The starting design is a 65-residue minibinder that rests three helices against a bacterial thioredoxin-dependent peroxiredoxin, an enzyme that reduces peroxides. Every structure and outcome here reflects a prediction model's view of the interface, and none was measured in a lab.

Target: MIKEGERAPNFALKDASGKTWTLADFRGKPFVLYFYPKDNTPGCTTEACNFRDRYDEFKKRGIEVVGVSADSEKSHQSFAAKKNLPFILLSDPGKTTINAYGAAGEKKLYGRVFFGTIRCTFVIDGEGVVRKVFPKVTPAGHADEVLEWLSSVLNLG

Starting design: DPHMRYSRRTMDEAVDISMEAKSDDEFDEKFKKVIEKAGGTFEHGVDVFLKFWMAEDVSEYVVDD

Structure prediction before any mutation:
Amino acid sequence: MIKEGERAPNFALKDASGKTWTLADFRGKPFVLYFYPKDNTPGCTTEACNFRDRYDEFKKRGIEVVGVSADSEKSHQSFAAKKNLPFILLSDPGKTTINAYGAAGEKKLYGRVFFGTIRCTFVIDGEGVVRKVFPKVTPAGHADEVLEWLSSVLNLG
Amino acid sequence: DPHMRYSRRTMDEAVDISMEAKSDDEFDEKFKKVIEKAGGTFEHGVDVFLKFWMAEDVSEYVVDD
Repeated sequence: MIKEGERAPNFALKDASGKTWTLADFRGKPFVLYFYPKDNTPGCTTEACNFRDRYDEFKKRGIEVVGVSADSEKSHQSFAAKKNLPFILLSDPGKTTINAYGAAGEKKLYGRVFFGTIRCTFVIDGEGVVRKVFPKVTPAGHADEVLEWLSSVLNLG
Repeated sequence: DPHMRYSRRTMDEAVDISMEAKSDDEFDEKFKKVIEKAGGTFEHGVDVFLKFWMAEDVSEYVVDD
């Protein structure tokens, strides 16, 4: 997993509308990049809705919230519409960005090994440097946890 | 020929179990319960779940609610 102080890996991923976003699009301001396993699951819904409910607090600080999963753009469009999500959801179906951030863990089900996206969050500053890693996220209250951390720091670049 | 189809909700619950289970044994146990409650066998349920997780086409095995 990418560590605090390292440069955030670049990405080129499409949002629900088909627009491609890169790391450079976030230059000049810090942003929150969170990874989640799959649209519409109860845990992922709780997490997304917590970010939604706190989104005005992030916007007041000039901080974008960006979610990443391996789901399709169409799946993200439906998820965002159903839950009124105001922030960016990026589609990484090839898992290139998920793997580059180390946001995947080994899982086993009945002896069968697979790699699954883990629930983790990165705060990336305006220069593209990772300033905080939440390496294992509990969905309930996570957006509040991120806001609390943001309030505790004086300067993200 | 297995005609078993799972609701999307069943697969979504299985994803959450995969994230919340504290051990492989707990994951296996809870997964089996969810699949059997839906009327499936755990072997078929595992195959469908892994396809669902990998974002493969599962339209033959999973129906939207």

Helix 1 lies along the target's Pro37 to Gly43 stretch, where the binder's Asp16 hydrogen bonds to Thr41 and the backbone of Gly43. Helices 2 and 3 gather the binder's Phe27, Phe31, Val46, Phe49 and Leu50 around a hydrophobic patch formed by the target's Leu109 and Phe114. Beside that patch, the binder's Asp47 makes a salt bridge with the target's Arg112.

Each step makes substitutions in the best design so far, called the template, and is judged against it.

## Step 1: Phe31Trp and Lys32Met

Together, Phe31Trp and Lys32Met underperform the template in silico. On helix 2, Phe31 rests against the target's Leu109, while Lys32 only grazes the target's Tyr110. The variant cannot be placed reliably on the target. A bulkier ring may crowd the patch, or the lost charge may matter, but the effects cannot be separated.

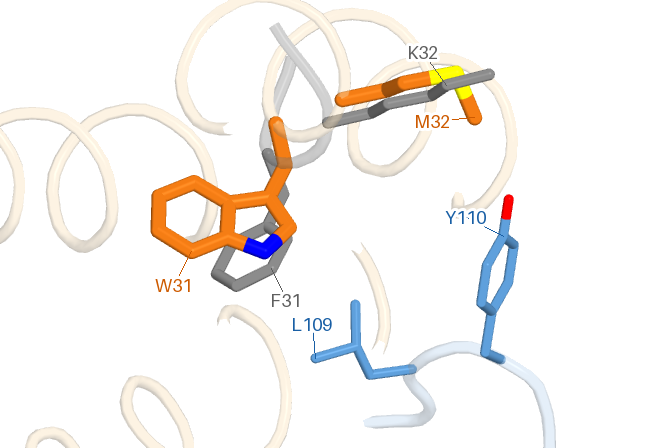
Phe31Trp and Lys32Met, with old side chains in gray, new ones in orange, and the target's Leu109 and Tyr110 in blue. Throughout, dashed lines are the polar contacts of just the one model drawn; some don't hold up in repeat predictions, and the text doesn't count them.

## Step 2: Asp28Val

Asp28Val is predicted to weaken binding. From helix 2, Asp28 lies against the target's Tyr110, hydrogen bonding to it through its own backbone and reaching the tyrosine's backbone with its side chain. Valine's side chain cannot hydrogen bond, a plausible reason for the drop, though the variant's placement is too uncertain to confirm it.

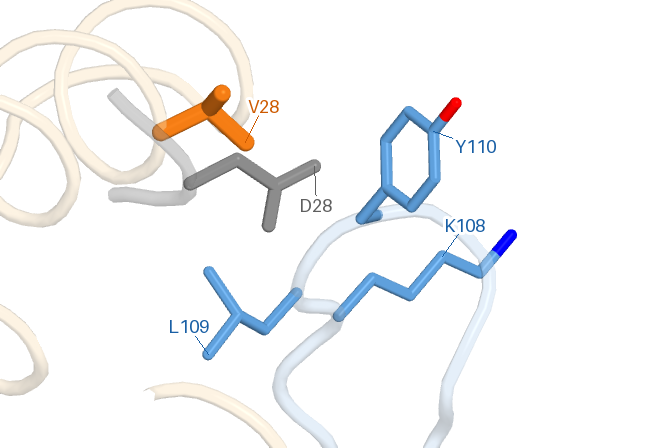
Asp28Val beside the target's Lys108, Leu109 and Tyr110.

## Step 3: Ser18Trp and Phe49Val

The pair Ser18Trp and Phe49Val scores below the template. Ser18, on helix 1, hydrogen bonds through its backbone to the target's Lys107, and Phe49, on helix 3, covers the target's Leu109 and Phe114. No dependable binding arrangement emerges for the variant. Valine may leave a gap at the patch, tryptophan may be too large for its site, or both.

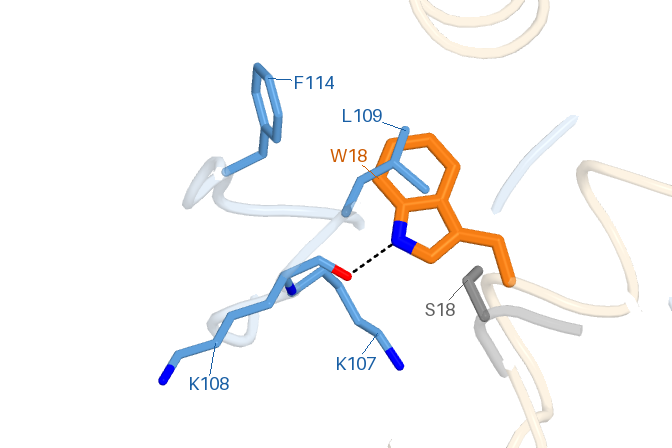
Ser18Trp with the target's Lys107, Lys108, Leu109 and Phe114.

## Step 4: Trp53Tyr

Trp53Tyr scores about level with the template, which stays as it is. On helix 3, Trp53 touches the target's Pro37, Phe114 and Gly116 and hydrogen bonds to the backbone of Phe115. Tyrosine gives up Pro37, keeps Phe114 and Gly116, and bonds to the backbone of Thr117 instead. One aromatic hydrogen bond donor seems to stand in for another.

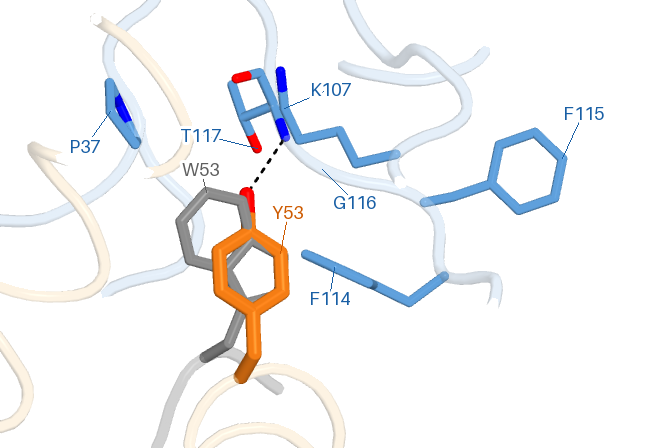
Trp53Tyr among the target's Pro37, Phe114, Phe115, Gly116 and Thr117.

## Step 5: Phe42Val

Phe42Val outperforms the template in silico and is carried forward. Both side chains lean from helix 3 onto the target's Tyr110, so the contacts alone do not explain the gain. Perhaps a compact hydrophobic group fits beside the tyrosine more comfortably than a second ring.

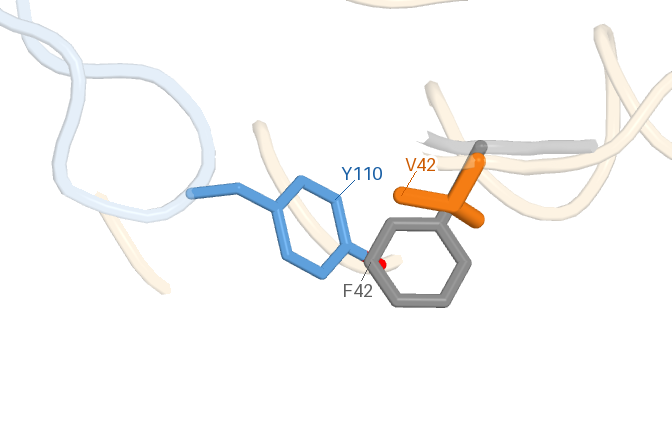
Phe42Val next to the target's Tyr110.

## Step 6: Phe31Asp and Phe49His

The predicted effect of Phe31Asp with Phe49His is strongly negative. Both phenylalanines contact the target's Leu109, and Phe49 also meets its Phe114, whereas the variant finds no convincing position. Burying a charge and a polar ring against nonpolar side chains is generally costly, which probably explains the result, although neither substitution can be blamed individually.

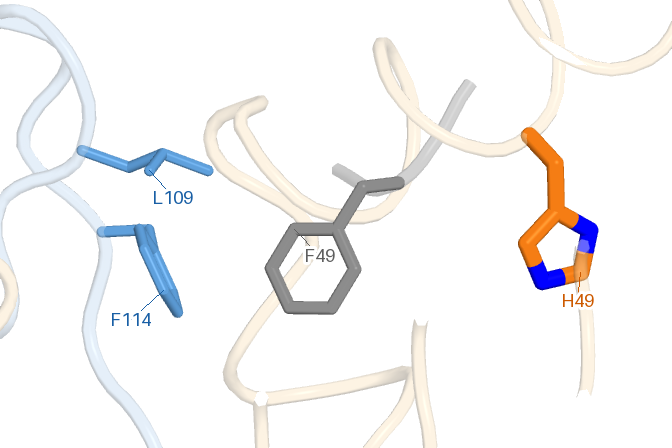
Phe49His near the target's Leu109 and Phe114, with the variant superimposed on the earlier design's pose.

## Step 7: Asp24Asn

Asp24Asn leaves predicted binding essentially unchanged and is not kept. In the current template, this helix 2 residue only brushes the target's Lys108, and asparagine does the same. The negative charge apparently contributes little, despite the nearby lysine.

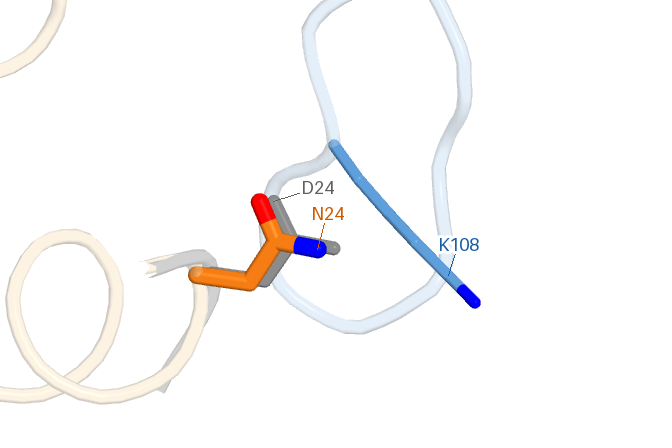
Asp24Asn beside the target's Lys108.

## Step 8: Phe49Leu

Phe49Leu scores far below the template. The ring that lay across the target's Leu109 and Phe114 is gone, and the variant has no trustworthy placement. Leucine is also hydrophobic, so that property alone seems insufficient. The position probably needs phenylalanine's size and flat face, which fits the earlier pairs containing valine or histidine here.

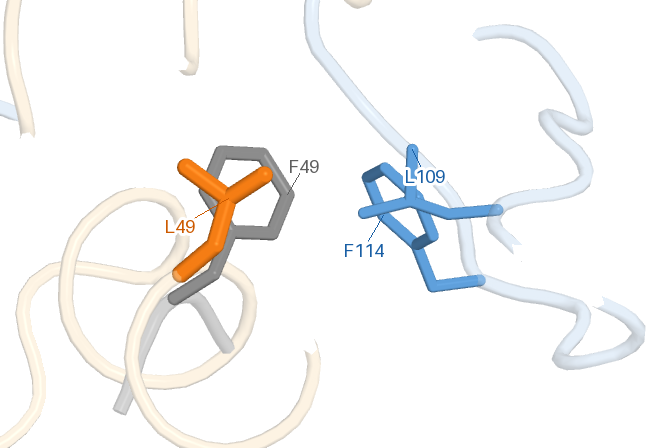
Phe49Leu with the target's Leu109 and Phe114.

## Step 9: Phe52Tyr and Ala55Asn

Combining Phe52Tyr and Ala55Asn is predicted to strengthen binding, and both join the template. On helix 3, Tyr52 does what Phe52 did, lying against the target's Lys38 and hydrogen bonding to it through the binder's backbone. In the following loop, Ala55 had no consistent partner, while Asn55 hydrogen bonds to that same lysine. The added bond is a tempting explanation, but neither substitution is tested alone.

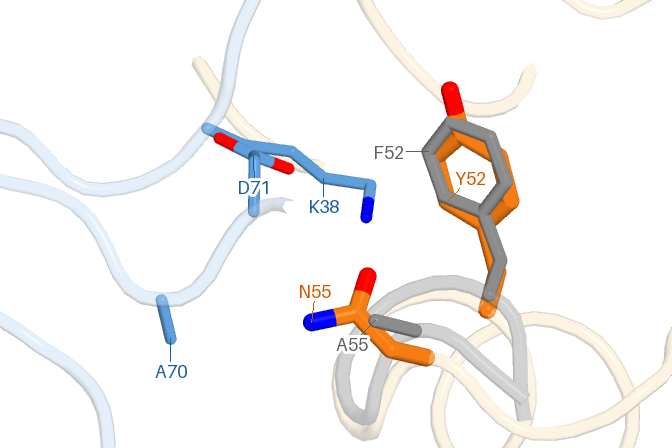
Phe52Tyr and Ala55Asn near the target's Lys38, Ala70 and Asp71.

## Step 10: Phe27Leu

With Phe27Leu, the design underperforms in silico. From helix 2, Phe27 spans the target's Lys108, Leu109 and Phe114, but leucine reaches only Leu109. Elsewhere, the binder's Asp16 gains a salt bridge to the target's Arg119, and its Trp53 gains contact with the target's Phe115. These apparently do not make up for the ring's broad coverage.

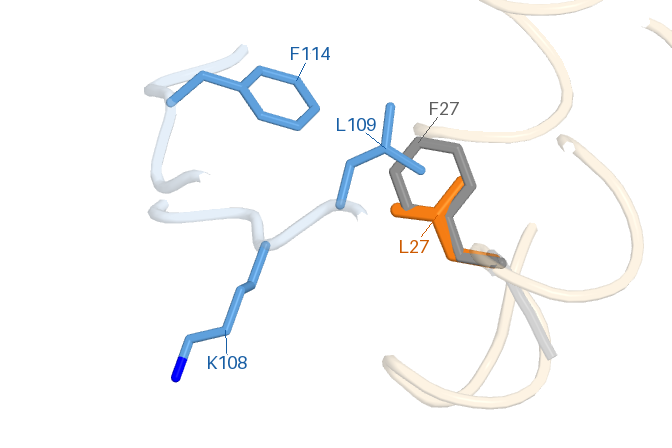
Phe27Leu facing the target's Lys108, Leu109 and Phe114.

## Step 11: Asp12Val

Asp12Val has a negative predicted effect. Asp12, on helix 1, sits against the target's Thr41, and valine keeps that contact while also touching Pro42. The contacts therefore do not account for the loss. The site may prefer a polar residue, or valine's branched side chain may suit the helix poorly.

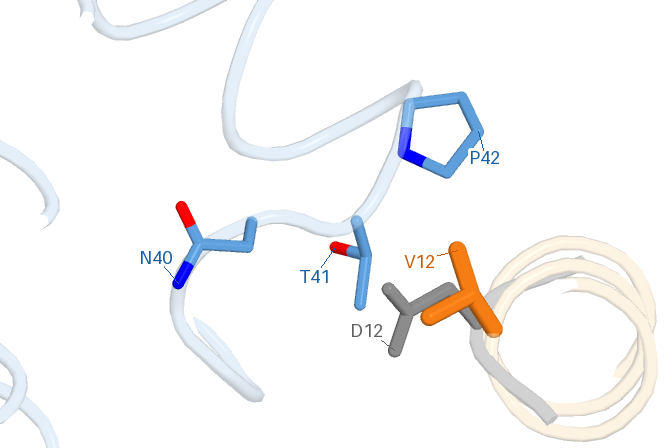
Asp12Val alongside the target's Asn40, Thr41 and Pro42.

## Step 12: Asp28Glu

Asp28Glu scores on a par with the template, so aspartate stays. Glutamate preserves the hydrogen bonding and close contact with the target's Tyr110. The site seems to tolerate a longer side chain when it still offers an acceptor to the target's backbone, something valine could not do.

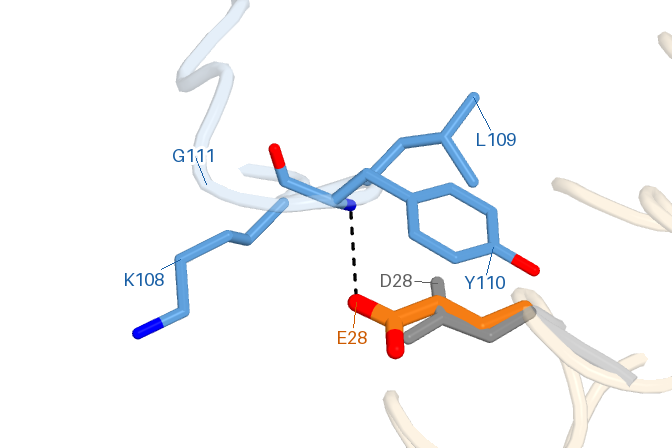
Asp28Glu with the target's Lys108, Leu109, Tyr110 and Gly111.

## Step 13: Ser18Glu

Ser18Glu is predicted to weaken binding. In this template, Ser18 makes only glancing contact with the target's Lys107, while glutamate lies against it and forms a salt bridge. That looks favorable and leaves the outcome unexplained. One possibility is that pairing these flexible, well-hydrated side chains costs more than it returns.

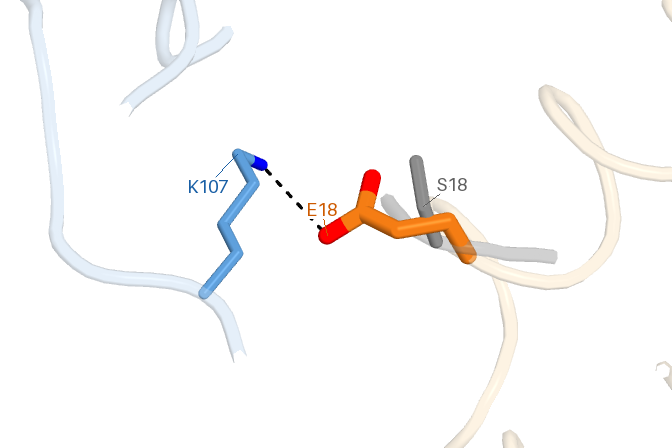
Ser18Glu next to the target's Lys107.

## Step 14: Asp24Gln

The predicted effect of Asp24Gln is neutral, and the template is unchanged. Where aspartate hardly reached the target's Lys108, glutamine settles against it and hydrogen bonds to its backbone. Meanwhile, the binder's Phe27 loses contact with that lysine, and its Asp28 loses the bond to the backbone of the target's Tyr110. The gains and losses may roughly cancel.

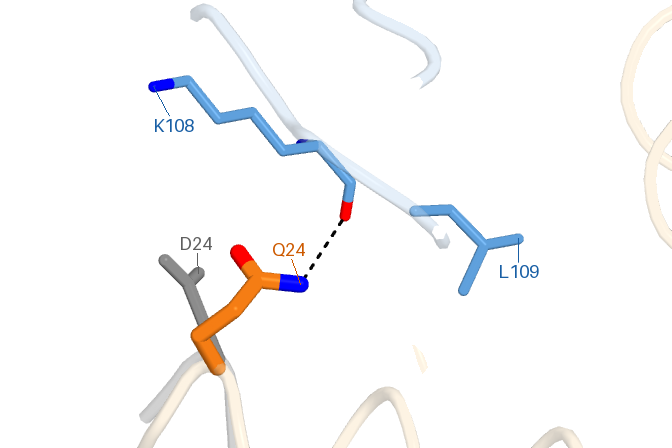
Asp24Gln beside the target's Lys108 and Leu109.

## Step 15: Asp28Asn

Asp28Asn roughly matches the template in silico and is not adopted. The neutral amide keeps the same hydrogen bonds and contact with the target's Tyr110. Read alongside valine and glutamate, this suggests that position 28 depends on hydrogen bonding more than on negative charge.

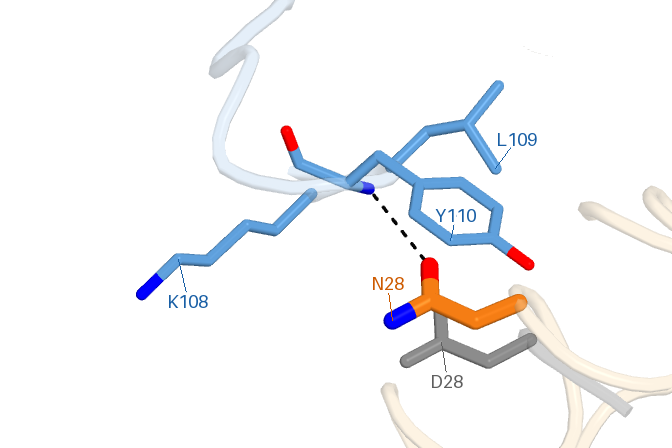
Asp28Asn near the target's Lys108, Leu109 and Tyr110.

## Step 16: Lys32Val

Lys32Val makes no clear difference to predicted binding, so lysine remains. Either residue merely skims the target's Tyr110, as expected for a peripheral position. This tolerance hints that Phe31Trp caused the trouble in step 1, though methionine at position 32 has not been tested alone.

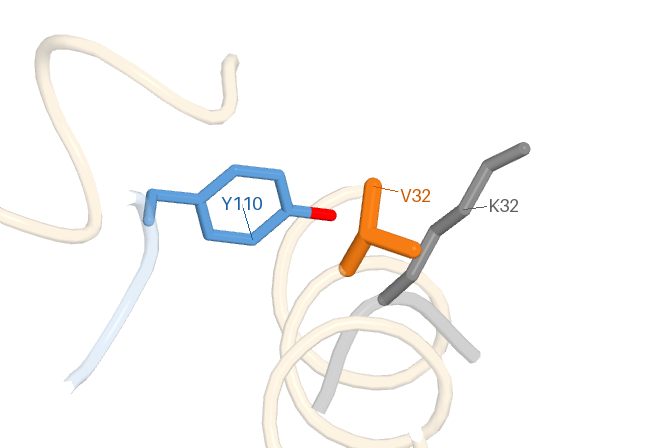
Lys32Val with the target's Tyr110.

## Step 17: Met19Asp

Met19Asp scores above the template and is carried forward. On helix 1 of the template, Met19 touches the target's Pro37, Ile118 and Arg119. Aspartate lets go of Ile118, keeps the other contacts and forms a salt bridge with Arg119. The binder's Asp16 also pairs with that arginine, while losing contact with the target's Pro42. This positively charged spot appears better served by a carboxylate than by a hydrophobic chain.

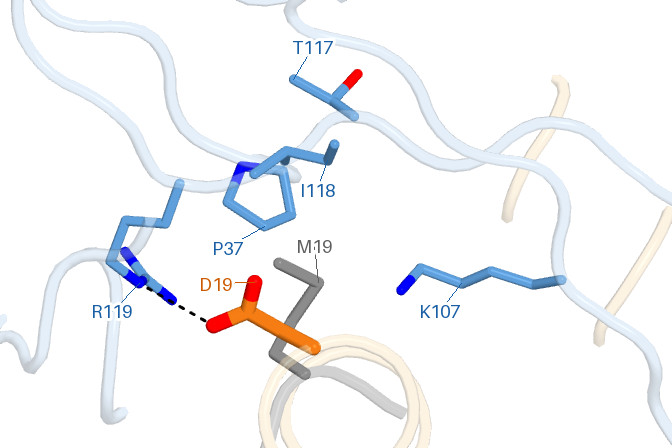
Met19Asp among the target's Pro37, Lys107, Thr117, Ile118 and Arg119.

## Step 18: Asp24Gln

Made in the template that now carries Asp19, Asp24Gln underperforms in silico. The trade is the one seen in step 14: glutamine engages the target's Lys108 and its backbone, while the binder's Phe27 loses that lysine and its Asp28 loses the bond to the target's Tyr110 backbone. The contacts do not show why the balance is now unfavorable.

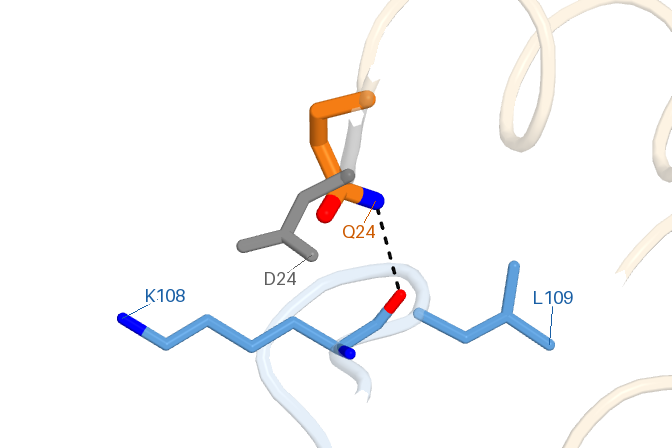
Asp24Gln with the target's Lys108 and Leu109.

## Step 19: Trp53Tyr

In the current template, Trp53Tyr has a positive predicted effect and is kept. As in step 4, tyrosine stays against the target's Phe114 and Gly116, releases Pro37, and moves its hydrogen bond from the backbone of Phe115 to that of Thr117. The same exchange was neutral earlier, so the benefit may depend on the substitutions adopted since, in a way these contacts do not reveal.

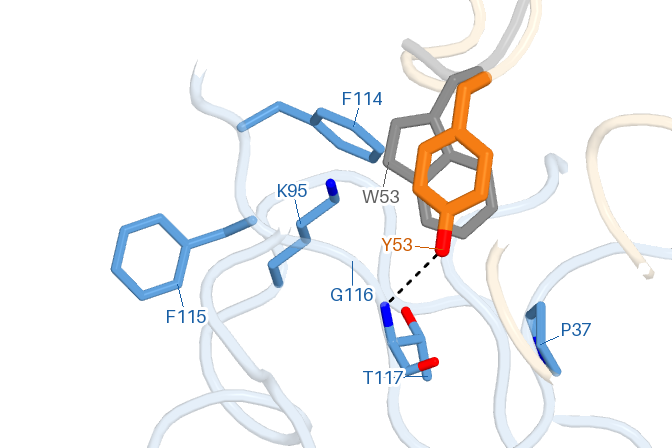
Trp53Tyr with the target's Pro37, Lys95, Phe114, Phe115, Gly116 and Thr117.

## The final design

The best design carries Met19Asp, Phe42Val, Phe52Tyr, Trp53Tyr and Ala55Asn. It scores far above the start, and its interface is predicted with confidence.

Final design: DPHMRYSRRTMDEAVDISDEAKSDDEFDEKFKKVIEKAGGTVEHGVDVFLKYYMNEDVSEYVVDD

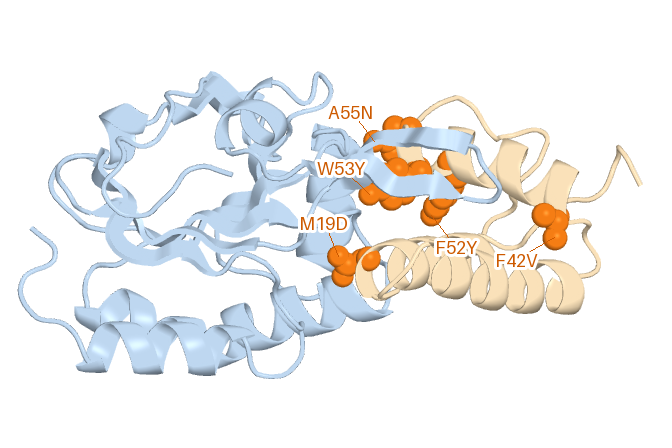
The final complex, with the target in pale blue, the binder in pale orange, and side chains that differ from the start as orange spheres.

## What this target wants

The predictions favor a hydrophobic cluster around the target's Leu109 and Phe114. The binder's Phe49 and Phe27 appear to need their rings, since even leucine falls short, especially at 49. Phe31 is also worth keeping, though it was changed only in pairs. Val46 and Leu50 add to the cluster and Asp47 pairs with the target's Arg112, but these were never varied.

Near the target's Tyr110, the predictions prefer valine to phenylalanine at binder position 42, and a hydrogen bond acceptor at 28, where aspartate, glutamate and asparagine all serve. Position 53 suits an aromatic residue that can bond to the target's backbone, with tyrosine ahead in the final setting.

Polar contacts complete the modelled interface. Aspartate is favored at binder position 19, where it ends up forming salt bridges with the target's Arg119 and Lys136, while the binder's Asp16 bonds to the target's Thr41 and Gly43. Tyr52 and Asn55 are favored as a pair beside the target's Lys38.

The predictions argue against smaller or polar replacements for the cluster's phenylalanines, valine at binder positions 12 or 28, and glutamate at 18, despite its salt bridge. Glutamine at 24 is neutral at best, and its new contacts come with the loss of others made by its neighbors.